Interviewer: The target is a bacterial plasmid stabilization protein: MLYKIVLTRVAEKEYGYLFKHNRPIFERVKKALHSIALDPYQGKPLKLKLKGKWSYRVGMYRIIYSIDNNILTVFILDIGHRREVYR

The starting nanobody, numbered sequentially, is: QVQLQESGGGLVQAGGSLRLSCAASGTDLSLNINGWYRQAPGKERELVASIASGGRTAYADSVKGRFTISRDNAKNTVYLQMNSLKPEDTAVYYCAVLEWSDGPRFSQKLYWGQGTQVTVSS

The two are predicted to dock like this:
Amino acid sequence: MLYKIVLTRVAEKEYGYLFKHNRPIFERVKKALHSIALDPYQGKPLKLKLKGKWSYRVGMYRIIYSIDNNILTVFILDIGHRREVYR
Amino acid sequence: QVQLQESGGGLVQAGGSLRLSCAASGTDLSLNINGWYRQAPGKERELVASIASGGRTAYADSVKGRFTISRDNAKNTVYLQMNSLKPEDTAVYYCAVLEWSDGPRFSQKLYWGQGTQVTVSS
Repeated sequence: MLYKIVLTRVAEKEYGYLFKHNRPIFERVKKALHSIALDPYQGKPLKLKLKGKWSYRVGMYRIIYSIDNNILTVFILDIGHRREVYR
Repeated sequence: QVQLQESGGGLVQAGGSLRLSCAASGTDLSLNINGWYRQAPGKERELVASIASGGRTAYADSVKGRFTISRDNAKNTVYLQMNSLKPEDTAVYYCAVLEWSDGPRFSQKLYWGQGTQVTVSS
């Protein structure tokens, strides 16, 4: 099933930052977003105060997202360095 | 200009096989999501198979085990191998590419081929 990808304002800001300042990681994030669009459940489900959200690792970066099956959409909530991104 | 050209459709008996091809120009299939869709008369266009830039594939339940999507990056071509064809597989098959912008802002655009007719007779 192919999911639509929608970036929040926070995630879009980080997406643009990577484009400008780290093209190798930017390209890997794009590939990860493609993979998530095809199967968002391949990521790691998060727990505790982030329950209901998912994480997908890209090197030392992490994509945090939520899945809405009613509208077949993945909301990309954050893209950031693993130590700086809420789980 | 992104252009997608399907080929390989035709008339085939139930139980037979066909291989569809989609040659692309103006975009690099290996960097984008590629898909095969189909539309039977009076029905909505439905996703049949897809392949991501990293090679991960996905299939509609109705075709799992019978159809295989693949990509030849050197030829910039995506394929759909269709085995054990059934009359309900009769449709126009469309190649599609979901291209994501190469820029600081996220955007996506869906491109379609012209379609190729597949007819499966009983």

Designer: All structures and binding outcomes here are computed predictions rather than measurements.

Interviewer: What does R105L in CDR3 do?

Designer: It scores about level with the parent sequence, so it is not kept. Arg105 only grazes the target's Glu12 and Tyr15, while leucine rests against Glu12. With no salt bridge to lose, the arginine apparently contributes little.

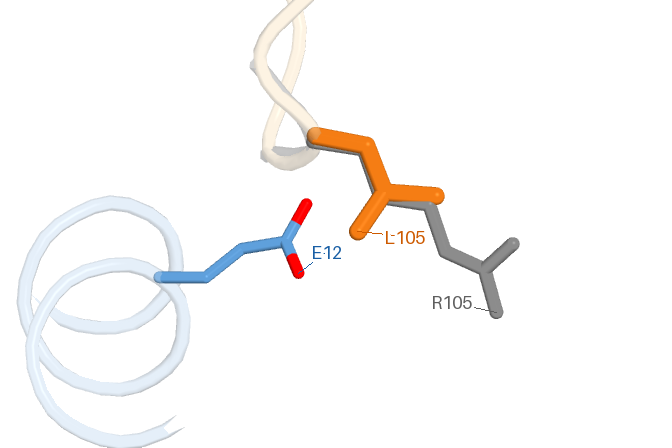
R105L beside the target's Glu12, with the old side chain gray, the new one orange and target residues blue. Here and below, any dashes link polar atoms that lie close in one sampled model; a bond that most other predictions lack is treated as absent in the text.

Interviewer: How about I33S in CDR1 with S53R in CDR2?

Designer: Computed binding goes down. Ser33 hydrogen-bonds to the target's His34 but gives up isoleucine's packing on that residue and Leu2. Arg53 loses serine's hydrogen bond to His34 and brings positive charge near the target's Lys30. Either change could be responsible.

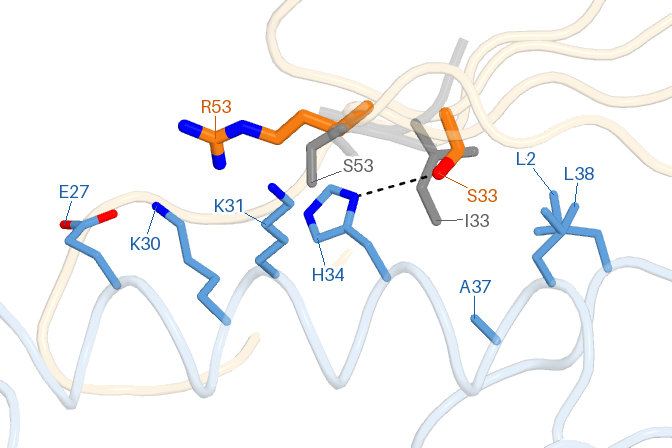
I33S and S53R near the target's Leu2, Lys30 and His34.

Interviewer: And R56S in CDR2, with W100D, G103I and Q108W in CDR3?

Designer: This scores far below the parent sequence, and the model cannot place it reliably. Arg56 normally forms a salt bridge with the target's Asp39, and Trp100 lies against its Ile5, Leu33 and His34. Aspartate would suit that largely hydrophobic patch poorly, though no mutation is tested alone.

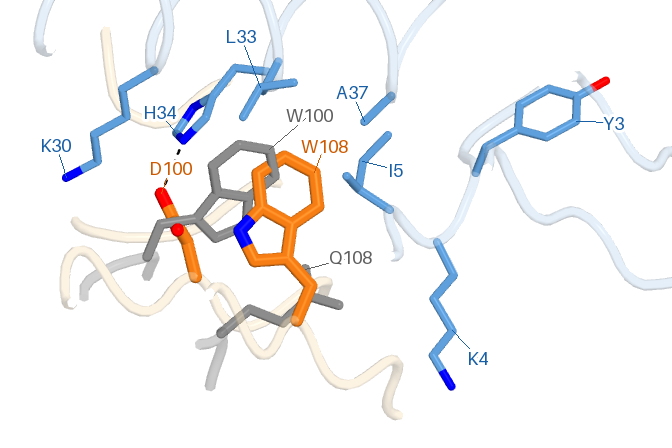
W100D and Q108W near the target's Lys4, Ile5, Leu33 and His34.

Interviewer: What happens with N32Y in CDR1?

Designer: Computed binding holds steady, and the parent sequence stays. Asn32 just brushes the target's His34, and tyrosine finds no lasting partner. Gains and losses elsewhere seem to cancel.

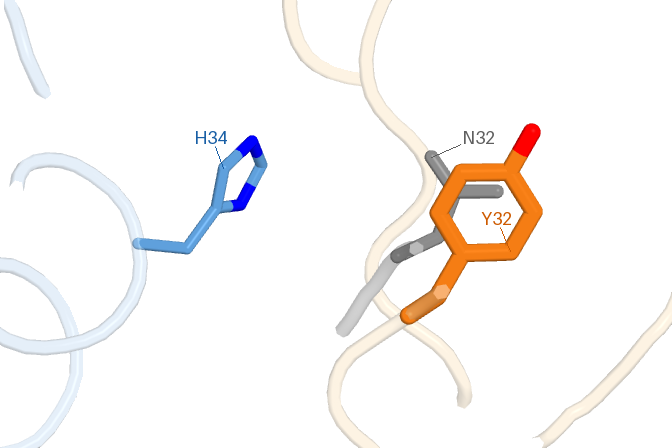
N32Y near the target's His34.

Interviewer: What about S53A, R56H, D102F and F106Y together?

Designer: The nanobody is far less likely to bind, by the model, and has no dependable placement. The mutations remove the side chains that bond to the target's His34, Asp39 and Arg23. They also add a hydroxyl where Phe106 meets its Ile5, Leu7 and Tyr15. The costs cannot be separated.

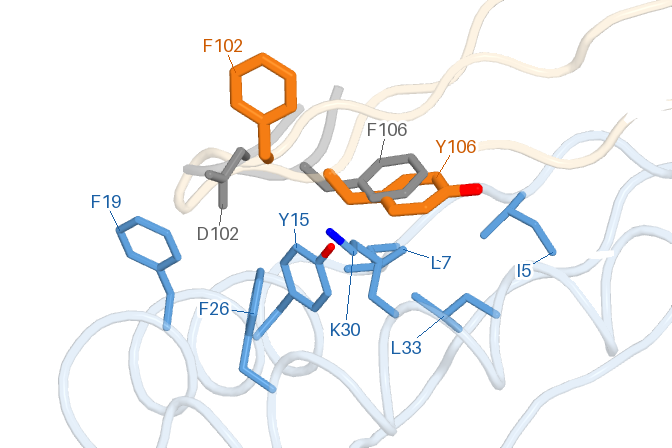
F106Y and D102F near the target's Ile5, Leu7, Tyr15 and Phe19.

Interviewer: And S53A with D102Q, P104F and F106V?

Designer: That scores below the parent sequence. Val106 keeps phenylalanine's partners, and Phe104 reaches the target's Gly16 as well as Phe19. However, Ala53 cannot hydrogen-bond to His34, and Gln102 trades a salt bridge with the target's Arg23 for a hydrogen bond to Lys30. The polar losses may outweigh the added packing.

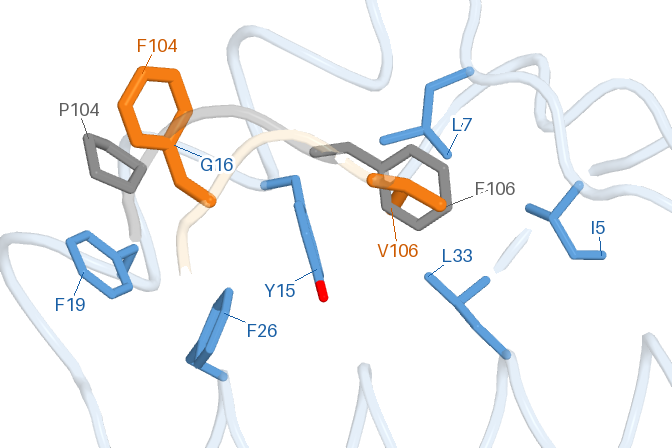
F106V and P104F near the target's Leu7, Tyr15, Gly16 and Phe19.

Interviewer: How does G103P with F106V fare?

Designer: Computed binding goes up sharply, and this becomes the parent sequence. Gly103 hardly meets the target, whereas proline nestles against its Tyr15, Gly16, Phe19 and Phe26. Proline's nonpolar ring suits aromatic neighbors and may stiffen CDR3. Val106 leaves the target's Ile5 and Leu7, keeps Tyr15 and makes a backbone hydrogen bond to Glu12. The binder's Asp102 loses its salt bridge but also escapes the like charge of the target's Glu27. The pair shares the credit.

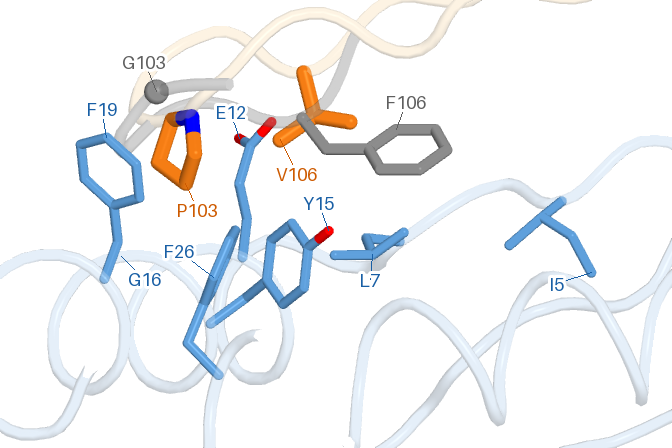
F106V and G103P near the target's Glu12, Tyr15, Phe19 and Phe26.

Interviewer: What follows from N32H, I33Q, S50F and Q108M?

Designer: They score far below the new parent sequence, with no trustworthy complex. Methionine cannot reproduce glutamine's side-chain hydrogen bonding, and Gln108 bonds to the backbone of the target's Ile5. Phe50 might also crowd the target's Leu38, which Ile33 already contacts.

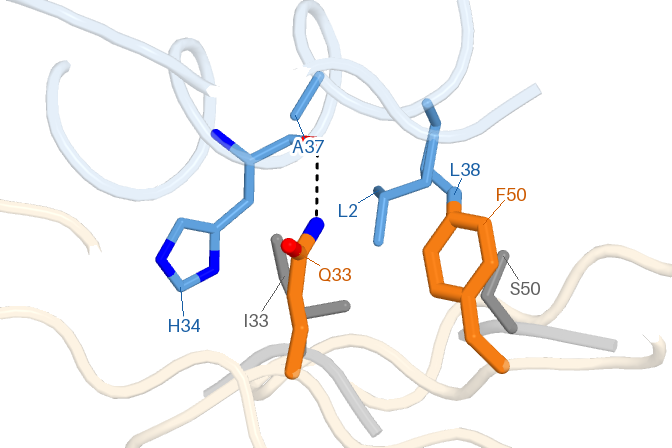
I33Q and S50F near the target's Leu2, His34 and Leu38.

Interviewer: And T57G in CDR2 with L98A in CDR3?

Designer: Computed binding goes down steeply, and the docking is uncertain. Thr57 and Leu98 only skim the target's Leu38 and Leu2, respectively, so contacts don't explain it. Perhaps these side chains support the nanobody's loops.

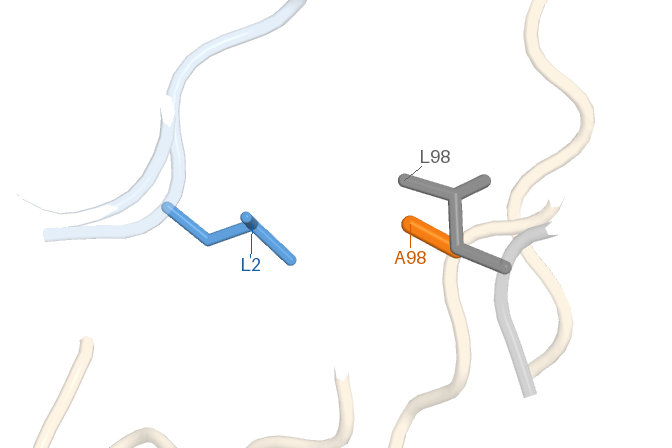
L98A near the target's Leu2.

Interviewer: What does I33N do alone?

Designer: It scores far below the parent sequence. Asparagine hydrogen-bonds to the backbone of the target's His34 and still rests on His34 and Leu38, but loses Leu2. In this background, the new bond apparently does not repay that hydrophobic contact.

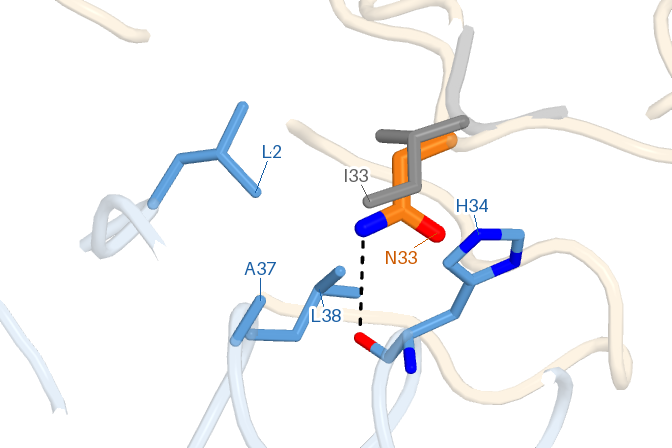
I33N near the target's Leu2, His34 and Leu38.

Interviewer: How about I33T, W100Y, V106W and Q108W?

Designer: By the model, this variant is much less likely to bind, and its position is unresolved. It shrinks the side chains on either side of the contact with the target's His34, while adding bulky rings where the binder meets the target's Tyr15 and Ile5. No single cause stands out.

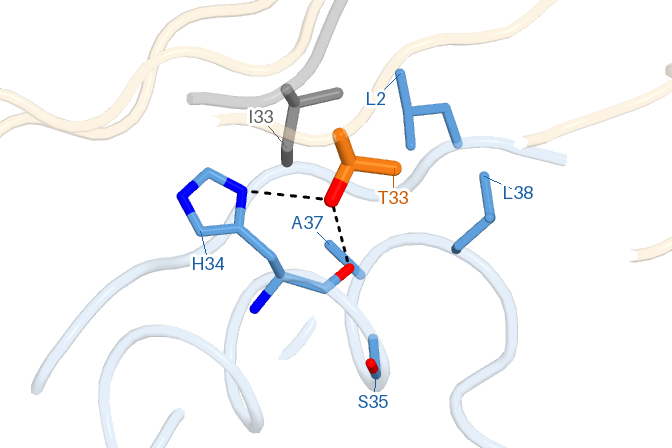
I33T near the target's Leu2, His34 and Leu38.

Interviewer: And W100F by itself?

Designer: Computed binding goes down a long way. Phenylalanine keeps the target's Ile5 and His34 but no longer reaches Leu33. Tryptophan's larger ring system seems necessary to span this patch.

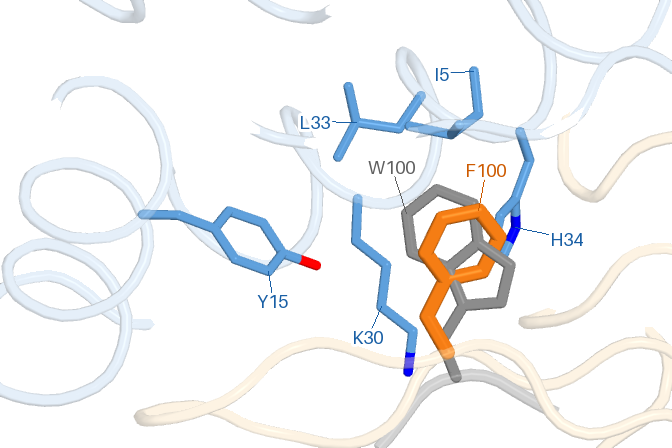
W100F near the target's Ile5, Leu33 and His34.

Interviewer: What comes of I33M, W100N, P103W and V106Y?

Designer: The combination scores far below the parent sequence and yields no convincing arrangement. Small, polar Asn100 is unlikely to cover tryptophan's patch, and Trp103 may be too big for proline's place among the target's aromatic rings. Both explanations are inferences.

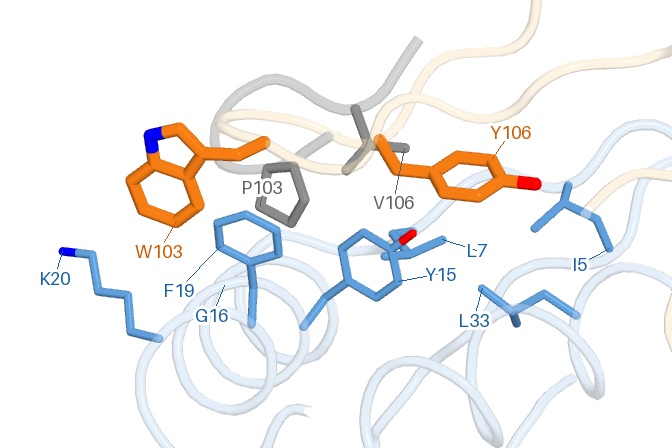
P103W and V106Y near the target's Leu7, Tyr15 and Phe19.

Interviewer: What about R56Y?

Designer: It is more likely to bind, by the model, and is carried forward. In the current parent sequence, Arg56 hydrogen-bonds to the target's Ser35 and Gln42 and lies against Leu38 and Gln42. Tyrosine gives up those bonds but keeps the packing, extends it to the target's Asp39 and hydrogen-bonds there. A flat ring with a polar tip seems to suit this mixed surface.

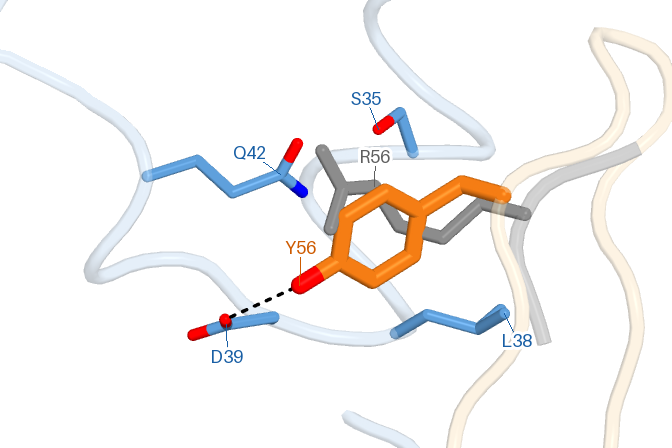
R56Y near the target's Ser35, Leu38, Asp39 and Gln42.

Interviewer: And I33N with L98V, V106L and L110Y?

Designer: Computed binding goes up, so all four enter the parent sequence. Asn33 again swaps contact with the target's Leu2 for a hydrogen bond to the His34 backbone. This time Tyr110 covers Leu2, where Leu110 had no stable contact, which may explain why asparagine is now tolerated. Leu106 leaves the target's Glu12 and Tyr15 for hydrophobic Ile5 and Leu7. Val98, like leucine before it, only grazes Leu2.

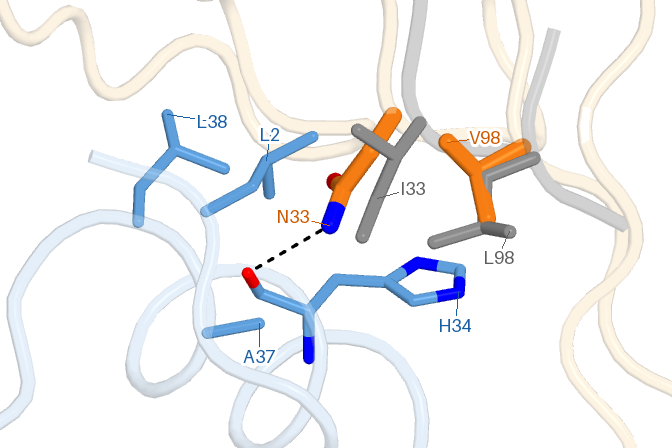
I33N and L98V near the target's Leu2, His34 and Leu38.

Interviewer: What happens on reverting with N33I and P103G?

Designer: The result scores below the parent sequence. Ile33 regains the target's Leu2 but loses the backbone hydrogen bond, while Gly103 gives up proline's aromatic packing. The binder's Asp102 returns to the target's Arg23 and the repulsive Glu27. This fits a useful role for proline without isolating it.

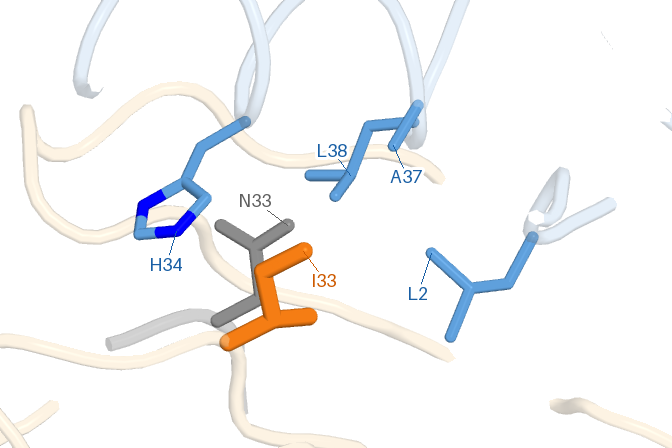
N33I near the target's Leu2, His34 and Leu38.

Interviewer: And G54S in CDR2?

Designer: Computed binding is essentially unchanged, so it is left out. Glycine brushes the target's Lys31, while serine hydrogen-bonds to its Ser35. That bond may merely replace one with water.

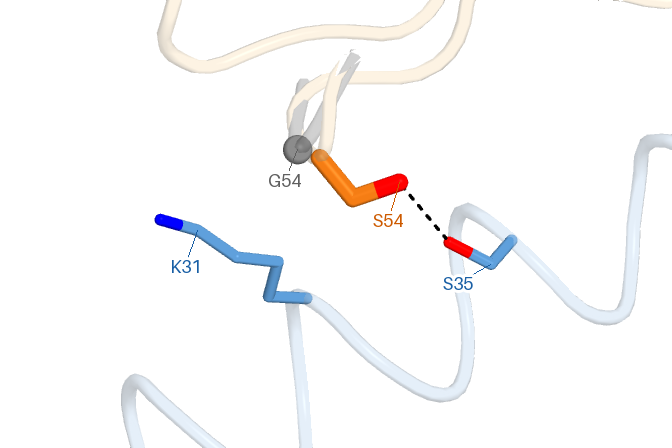
G54S near the target's Lys31 and Ser35.

Interviewer: Which design comes out best?

Designer: The one carrying I33N, R56Y, L98V, G103P, F106L and L110Y. It scores far above the start and has a confidently predicted interface: QVQLQESGGGLVQAGGSLRLSCAASGTDLSLNNNGWYRQAPGKERELVASIASGGYTAYADSVKGRFTISRDNAKNTVYLQMNSLKPEDTAVYYCAVVEWSDPPRLSQKYYWGQGTQVTVSS

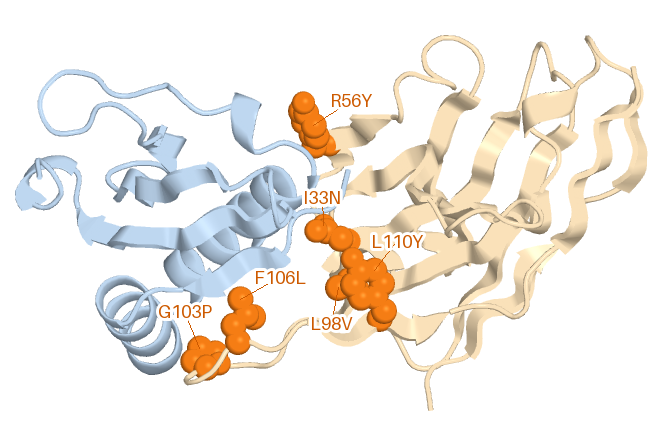
The final complex, with the target pale blue, the binder pale orange and side chains that differ from the start as orange spheres.

Interviewer: What does this target want from a binder?

Designer: The predictions favor well-fitted hydrophobic coverage from CDR3. That means tryptophan at binder position 100 across the target's Ile5, Lys30, Leu33 and His34, and proline at 103 against Tyr15, Phe19 and Phe26. An aliphatic residue suits 106, with leucine reaching Ile5 and Leu7.

Around these, the favored design hydrogen-bonds through Tyr56 to the target's Asp39, Ser53 to His34 and Gln108 to the Ile5 backbone. Its Ala52 and Tyr56 help cover the target's Leu38. Asn33 fares well only in a combination where Tyr110 joins framework Leu47 on the target's Leu2.

The predictions argue against shrinking Trp100 or making position 33 polar without other cover for Leu2. More tentatively, they discourage bulky replacements at 103 and 106, and trimming Thr57 and Leu98 together. An extra hydrogen bond alone does not guarantee better predicted binding.